Biochemist: The target is the protein component of ribonuclease P from Erysipelotrichales: MKKEYRVKKNEDFSRIIKRKQSMANRTFIIYYLKNDIGHARIGISVSKKLGKAVIRNKIKRQVRMIVKETINLDDNYDYIVIVRNKFLDLNFTSNLKEFNYLYEKILKRMEN

The binder is a nanobody, starting as: EVQLVESGGGVVQPGGSLRLSCAASGFTLDDYIFSWVRQAPGKGPEWVSWILPIIDLRFYADSVKGRFTISRDNSKNTLYLQMNSLRPEDTALYYCATDGVDGGTLTSSSQGTLVTVSS

Predicted structure:
């Protein structure tokens, strides 16, 4: 995922999360907020509870693949994806389904 | 049911310090966002600080940056606000509030503890 599609600054995380627009299940929390940049930006955060740095980086790579398969990068939204403990209990295909379920609910909320 | 009980308010001189506590019951900290909010006499609520425990993400209002520190104690299910270098304009009713990380979860707030900063 190119740097232009990443949310990296703590101020941007704060701005997005403070708006309290989110969808969650036991695997993910997804915050979202309209931007004026012309494309999506995605921040990924993994709790230290899920493992040491090597494990957390592996999880981030898997989540980047899931995002690439699901989120429309041409939309004008910032997303913060927080990975919860249930992620470790599921395989890639199941985690993809869990994410897509939340993303579809977010899309319906955006239409309104 | 989520319940929040705060404590630690009082009267201090300018430049002094206080530590506020917010004990949480009925839930897992990682499922919630926590905030410290204050309301000065005759004014509306002002956000002071918040924490997202699941990823230990912390933020502060510009008016308190460098003076206030939010923290948590995992074993006691308790949040803290360490207030240093207090000023008369910090005088307010302070309370903690929480929101679920799922947008549909009920919110809760504590009753409040008075902090008075005066000579």
């Amino acid at each position: 995922m190119k740097k232009e599609y990443r949310v990296k600054k703590n101020e941007d995380f704060s701005r997005i999360i403070k708006r309290k627009q989110s969808m969650a299940n036991r695997t993910f929390i997804i915050y979202y907020l309209k931007n004026d940049i012309g494309h999506a930006r995605i921040g990924i955060s993994v709790s230290k509870k899920l493992g040491k740095a090597v494990i957390r980086n592996k999880i981030k790579r898997q989540v980047r693949m899931i995002v690439k398969e699901t989120i429309n990068l041409d939309d004008n939204y910032d997303y913060i994806v927080i990975v919860r403990n249930k992620f470790l209990d599921l395989n890639f295909t199941s985690n993809l389904k869990e994410f897509n379920y939340l993303y579809e609910k977010i899309l319906k909320r955006m239409e309104n | 049911e989520v319940q929040l009980v705060e404590s630690g308010g009082g009267v201090v001189q300018p430049g002094g310090s206080l530590r506020l506590s917010c004990a949480a019951s009925g839930f897992t900290l990682d499922d919630y966002i926590f905030s410290w909010v204050r309301q000065a006499p005759g004014k509306g609520p002002e956000w002071v600080s918040w924490i997202l425990p699941i990823i230990d993400l912390r933020f502060y209002a510009d008016s308190v940056k460098g003076r206030f520190t939010i923290s948590r104690d995992n074993s006691k299910n308790t949040l803290y606000l360490q207030m240093n270098s207090l000023r008369p304009e910090d005088t307010a009713l302070y309370y903690c509030a929480t929101d679920g990380v799922d947008g549909g979860t009920l919110t809760s707030s504590s009753q409040g503890t008075l902090v008075t900063v005066s000579s």

Where does it sit?

Structural biologist: Numbering each chain sequentially, it covers a target helix bearing Asn10, Phe13, Ser14, Ile17 and Lys18, and strands bearing Ser22, Ile29, Tyr31, Ser45 and Ile82. Binder Asp30, Asp31 and Asp99 form salt bridges with target Lys49, Arg84 and Lys20, respectively. All structures and binding outcomes here are computed, not measured.

Biochemist: Tell me what I55W with V101L does to affinity.

Structural biologist: It sharply lowers predicted affinity. Binder Ile55 rests against target Ser45 and Ile82, while Val101 meets target Ile29 and makes a backbone hydrogen bond to Ser22. The variant has no reliable pose. Both replacements are larger, suggesting crowding, but neither can be blamed alone.

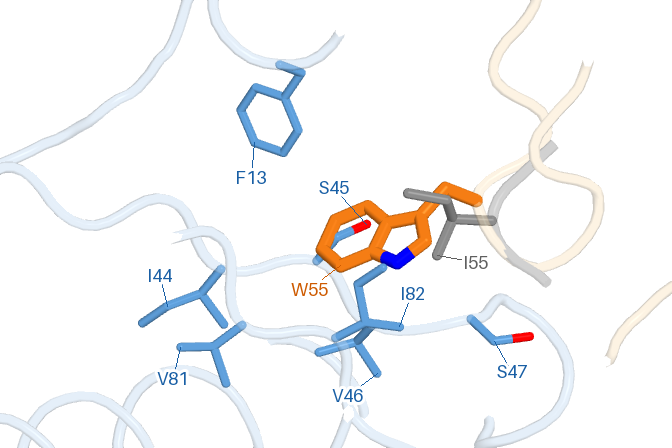
I55W overlaid on the earlier pose near target Ser45 and Ile82, with the old side chain gray, the new orange and target residues blue. Throughout, dashed lines are the polar contacts of just the one model drawn; the text counts only contacts that most of the models share.

Biochemist: True or false: G103P would outperform the incumbent, our best design so far.

Structural biologist: False, it is predicted to underperform. Binder Gly103 makes a backbone hydrogen bond to target Ser22, and with proline the binder cannot be placed confidently. Proline restricts the backbone and lacks an amide hydrogen, either of which could spoil that pairing.

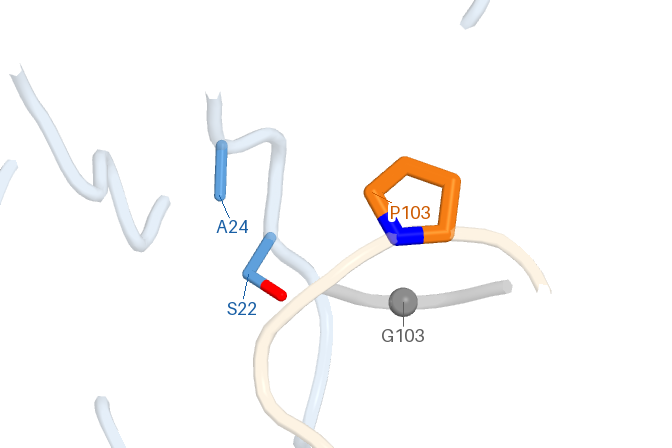
G103P overlaid on the earlier pose, beside target Ser22 and Ala24.

Biochemist: Is binding lost with T105N?

Structural biologist: No, predicted binding is preserved. Neither polar residue at binder position 105 touches the target consistently, and the incumbent keeps threonine.

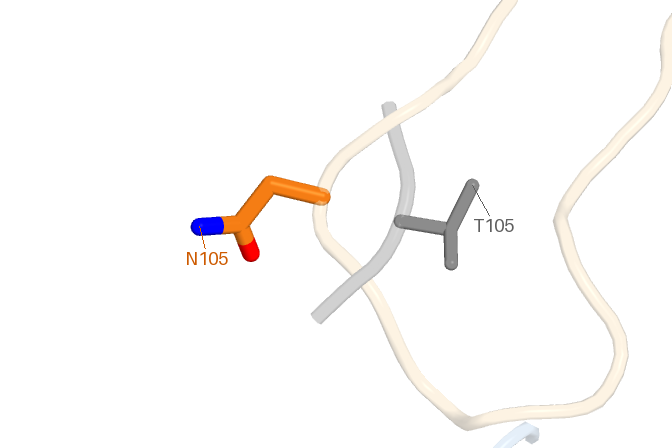
T105N with the old binder overlaid on the new pose and no target residue nearby.

Biochemist: Does I55Y make a worse binder than the incumbent?

Structural biologist: Yes, it is expected to bind far worse. Packing against target Ser45 and Ile82 gives way to an uncertain pose. This edit stands alone, so I infer that the spot suits a compact aliphatic group better than a large ring.

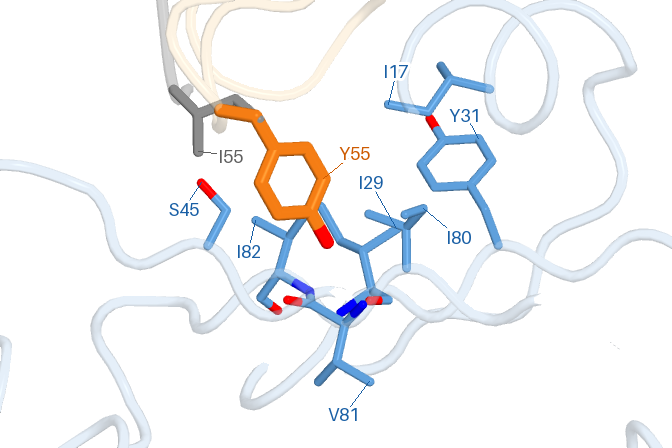
I55Y overlaid on the earlier pose, near target Tyr31, Ser45 and Ile82.

Biochemist: What does L57F with L106N do to affinity?

Structural biologist: It raises predicted affinity, and both edits carry forward. Binder Leu57 contacts only target Phe13, whereas the broader Phe57 also reaches Asn10 and Ser14. Binder Leu52 gains target Ile17, and binder Phe59 loses Asn10. Position 106 has no stable contact either way. Wider coverage of the helix may help, but the edits' effects aren't separated.

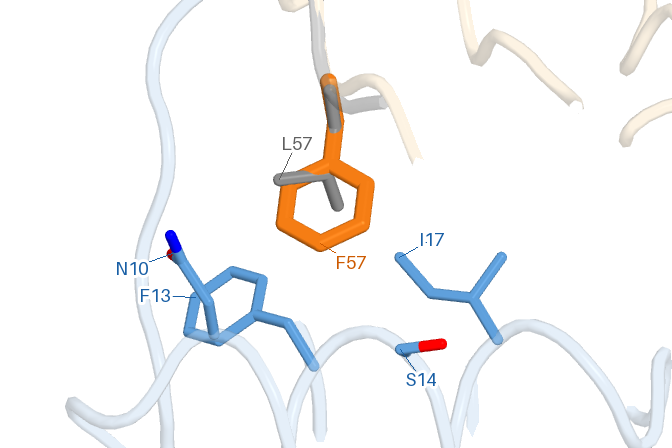
L57F beside target Asn10, Phe13, Ser14 and Ile17.

Biochemist: True or false: adding I55Y to this new incumbent would improve it.

Structural biologist: False, modelled binding falls steeply again. Binder Ile55 still nestles against target Ser45 and Ile82, and tyrosine again leaves no trustworthy pose. The accepted edits apparently make no room for it.

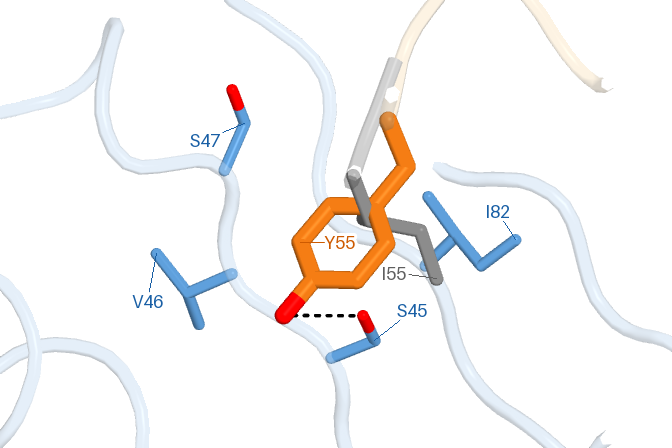
I55Y beside target Ser45, Val46, Ser47 and Ile82.

Biochemist: Is binding lost with I54Y?

Structural biologist: Yes, predicted binding declines greatly. Binder Ile54 lies against target Ile29 and Ile82, with a backbone hydrogen bond to Ser47. The variant has no dependable pose, perhaps because a long ring with a polar tip fits that hydrophobic patch poorly.

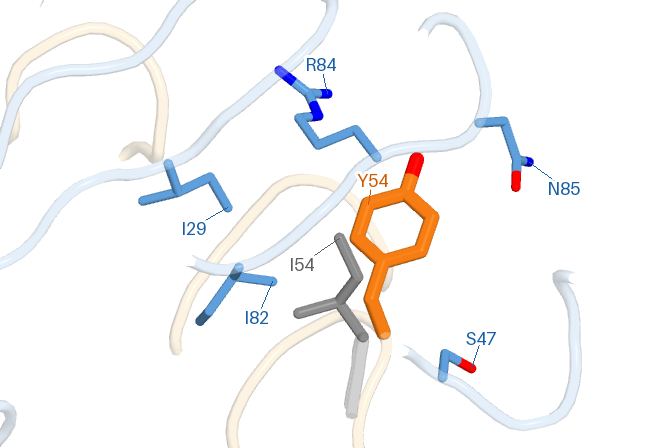
I54Y among target Ile29, Ser47, Ile82 and Arg84.

Biochemist: Is the binder worse after V101M?

Structural biologist: Yes, it is predicted to bind worse. Methionine retains valine's backbone hydrogen bond to target Ser22 and its contact with Ile29, but binder Ile54 loses that same Ile29. The longer chain may disturb the packing they share.

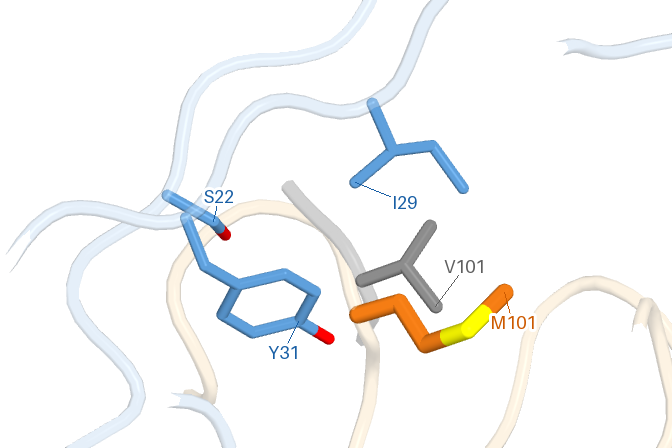
V101M beside target Ser22, Ile29 and Tyr31.

Biochemist: Tell me what D56Y does to affinity.

Structural biologist: It lowers computed affinity severely. Binder Asp56 only grazes target Lys48, yet the tyrosine variant cannot be positioned reliably. A small acidic residue may suit this loop beside a lysine, but so faint a contact doesn't explain so large a drop.

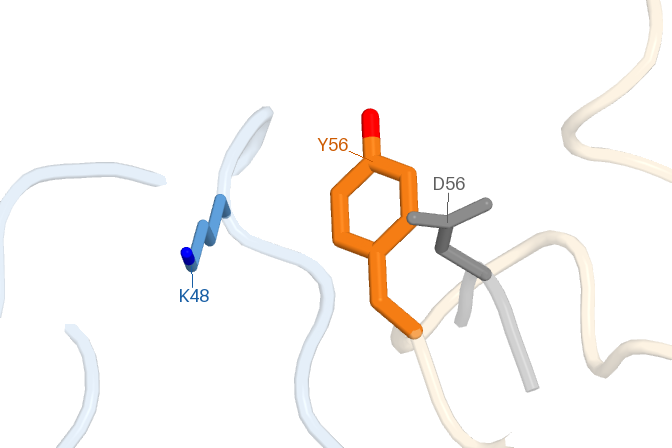
D56Y beside target Lys48.

Biochemist: True or false: the T28D variant would outperform the incumbent.

Structural biologist: True, it is predicted to bind better and becomes the incumbent. Neither residue at binder position 28 steadily touches the target, so contacts offer no explanation. Added negative charge might complement this basic site from a distance.

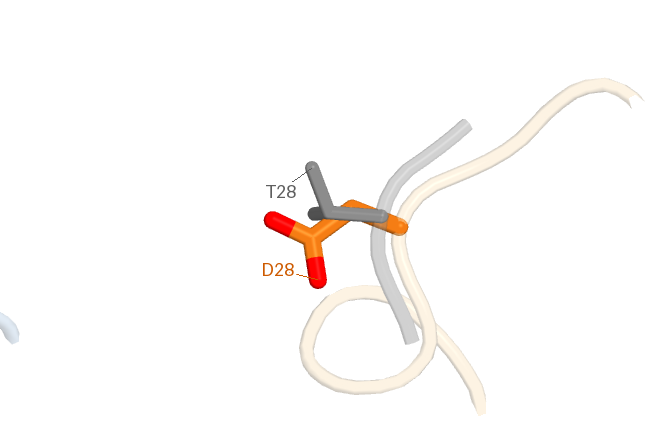
T28D, with no target residue close enough to draw.

Biochemist: Is binding lost with F57L plus R58K?

Structural biologist: No, it holds about level in the prediction, and the incumbent stays. Binder Leu57 keeps target Phe13 but gives up Asn10 and Ser14, and position 58 has no lasting contact either way. A salt bridge that the incumbent now makes between its Asp56 and target Lys48 also goes. The tie cautions against crediting phenylalanine alone for the earlier gain.

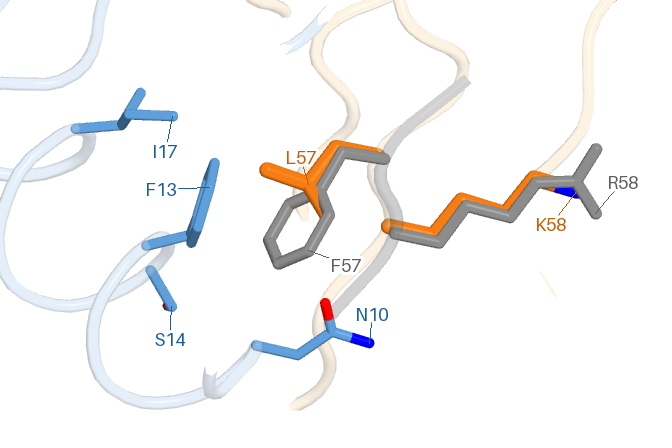
F57L and R58K, with target Asn10, Phe13, Ser14 and Ile17.

Biochemist: Does F34L leave it a worse binder?

Structural biologist: No, it is expected to bind about the same. Neither side chain engages the target consistently, although neighbouring binder Ile33 picks up target Ile17. The edit isn't kept.

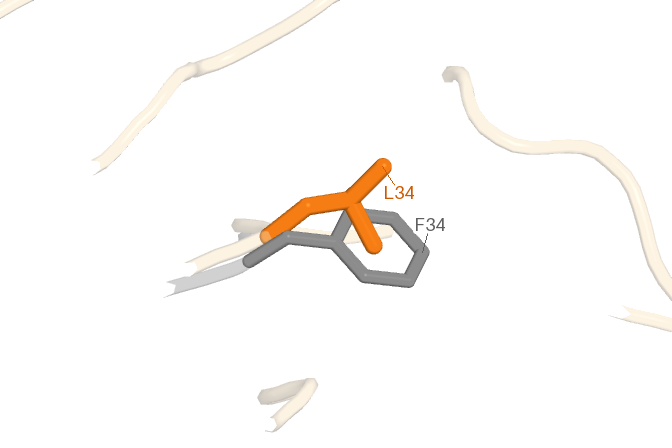
F34L, with no target residue in range.

Biochemist: What does L52I with V101L do to affinity?

Structural biologist: It greatly lowers predicted affinity. Binder residue 52 still meets target Ile17, and Leu101 keeps target Ile29 but loses the hydrogen bond to Ser22. Binder Ile54 also leaves target Ile82, and binder Phe57 leaves Asn10 and Ser14. Small shape changes seem to spread across the interface, though either edit could be responsible.

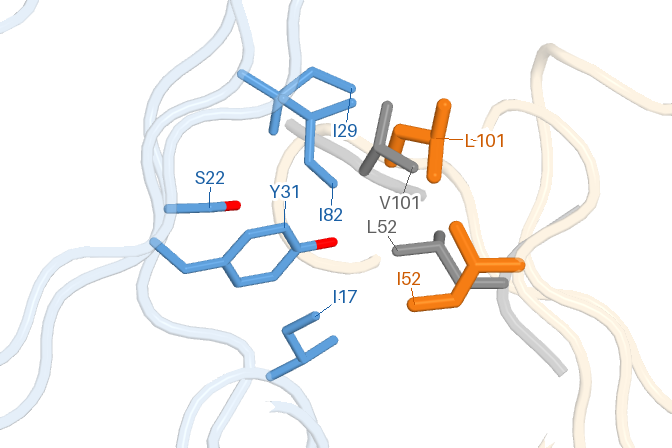
V101L and L52I, with target Ile17, Ser22, Ile29 and Ile82.

Biochemist: True or false: L29M with G100R would beat the incumbent.

Structural biologist: False, the prediction is a tie, so neither is kept. Neither binder position holds a target contact before or after. Binder Asp102 loses a hydrogen bond to the backbone of target Ala24, and binder Gly103 loses its backbone-to-backbone bond with Ser22, apparently at little net cost.

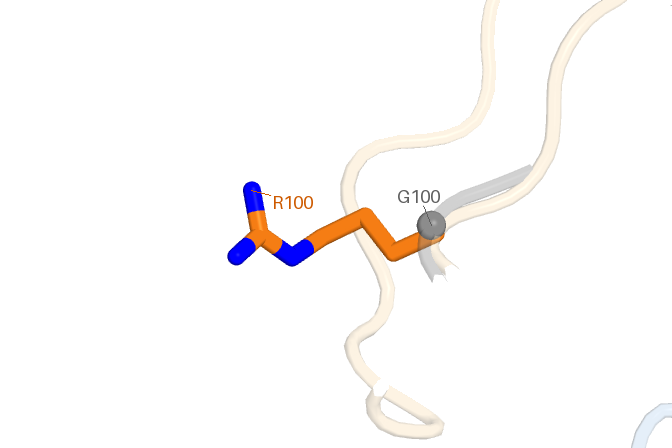
G100R, with no target residue near enough to show.

Biochemist: Is binding lost with I33L?

Structural biologist: No, predicted binding improves greatly, making this the incumbent. Binder Ile33 only brushes target Ile17, whereas leucine packs against it. Binder Phe57 and Phe59 also gain Ile17, and Phe59 reaches target Lys18. Binder Trp47 loses Lys18, and the Asp56 salt bridge to target Lys48 goes. Moving the side chain's branch outward plausibly lets a hydrophobic cluster close around Ile17.

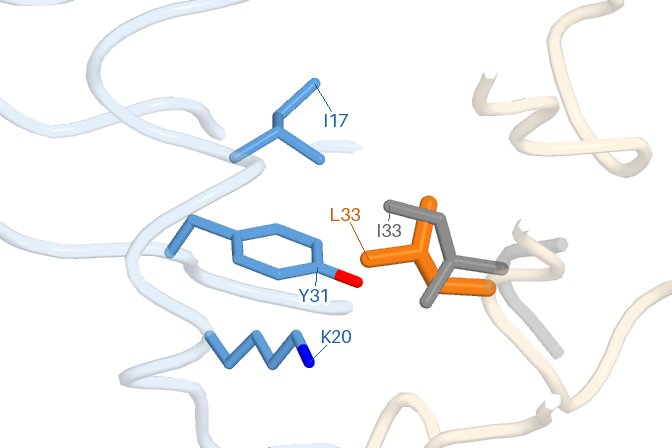
I33L beside target Ile17, Lys20 and Tyr31.

Biochemist: Is it a worse binder after D30Y with I54L?

Structural biologist: Yes, far worse in the prediction. Binder Tyr30 lies against target Lys49 but cannot replace aspartate's salt bridge. Binder Leu54 keeps target Ile82 and the backbone bond to Ser47, but trades packing against Ile29 for Ser47. Binder Phe57 also loses target Ile17. Lost charge pairing, altered shape or both could be the cause.

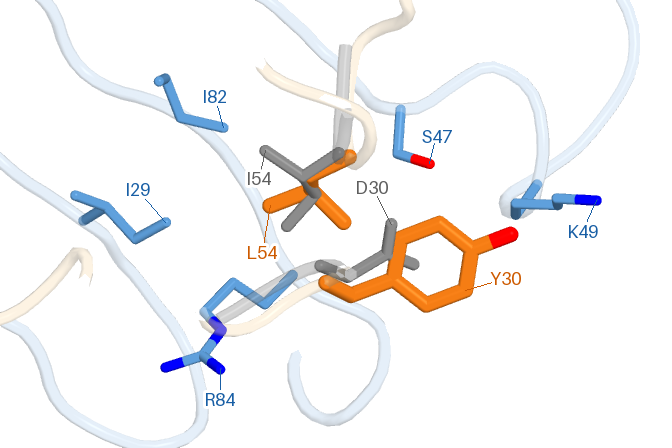
I54L and D30Y, with target Ile29, Ser47, Lys49 and Ile82.

Biochemist: Tell me what L52V does to affinity.

Structural biologist: It sharply lowers modelled affinity. Valine still touches target Ile17, but binder Ile54 loses target Ile29, and binder Phe57 loses Asn10 and Ser14. Binder Asp56 regains its salt bridge to target Lys48 without rescuing the variant. Perhaps the binder shifts to keep the shorter side chain in contact.

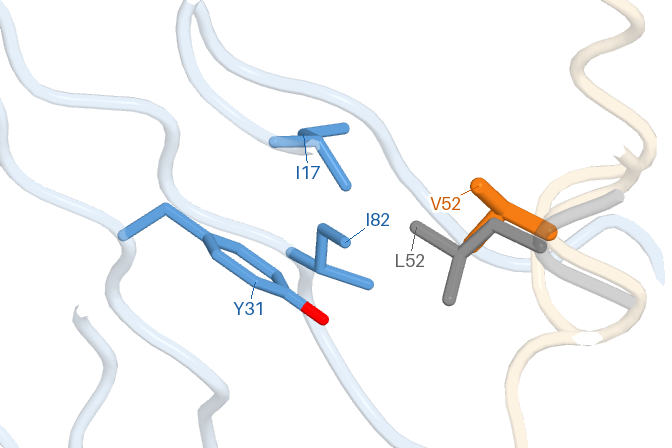
L52V beside target Ile17, Tyr31 and Ile82.

Biochemist: Which design comes out best overall?

Structural biologist: The one carrying T28D, I33L, L57F and L106N, with a confidently modelled interface and far better predicted binding than the start: EVQLVESGGGVVQPGGSLRLSCAASGFDLDDYLFSWVRQAPGKGPEWVSWILPIIDFRFYADSVKGRFTISRDNSKNTLYLQMNSLRPEDTALYYCATDGVDGGTNTSSSQGTLVTVSS

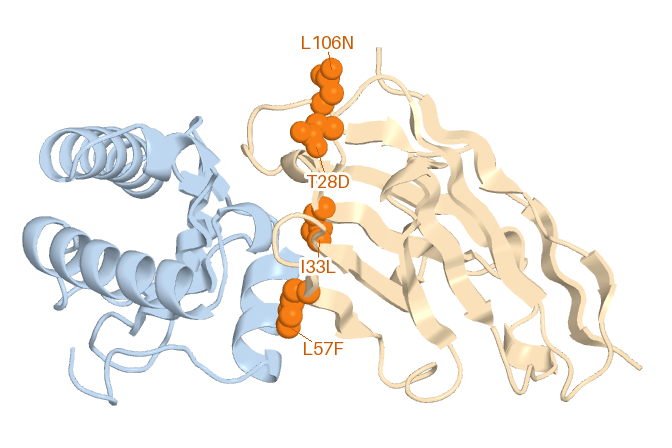
The final complex, with the target pale blue, the binder pale orange and side chains that differ from the start as orange spheres.

Biochemist: So what does this target want from a binder?

Structural biologist: The predictions favor closely fitted hydrophobic packing around target Ile17, supplied by binder Leu33, Leu52, Phe57 and Phe59. Leucine beats isoleucine at 33 and valine at 52, while the case for phenylalanine at 57 is less certain. On the strands, they favor compact, branched binder residues: Ile54, Ile55 and Val101 cover target Ile29 and Ile82, with backbone hydrogen bonds to target Ser47 and Ser22.

Around that core, the favored design keeps aspartates at 30, 31 and 99 opposite the target's positive charges, and benefits from another at 28 without direct contact. The predictions argue against large aromatics at binder positions 54 to 56, methionine at 101 and proline at 103. Even among similar hydrophobic residues, length and branching need to match the surface.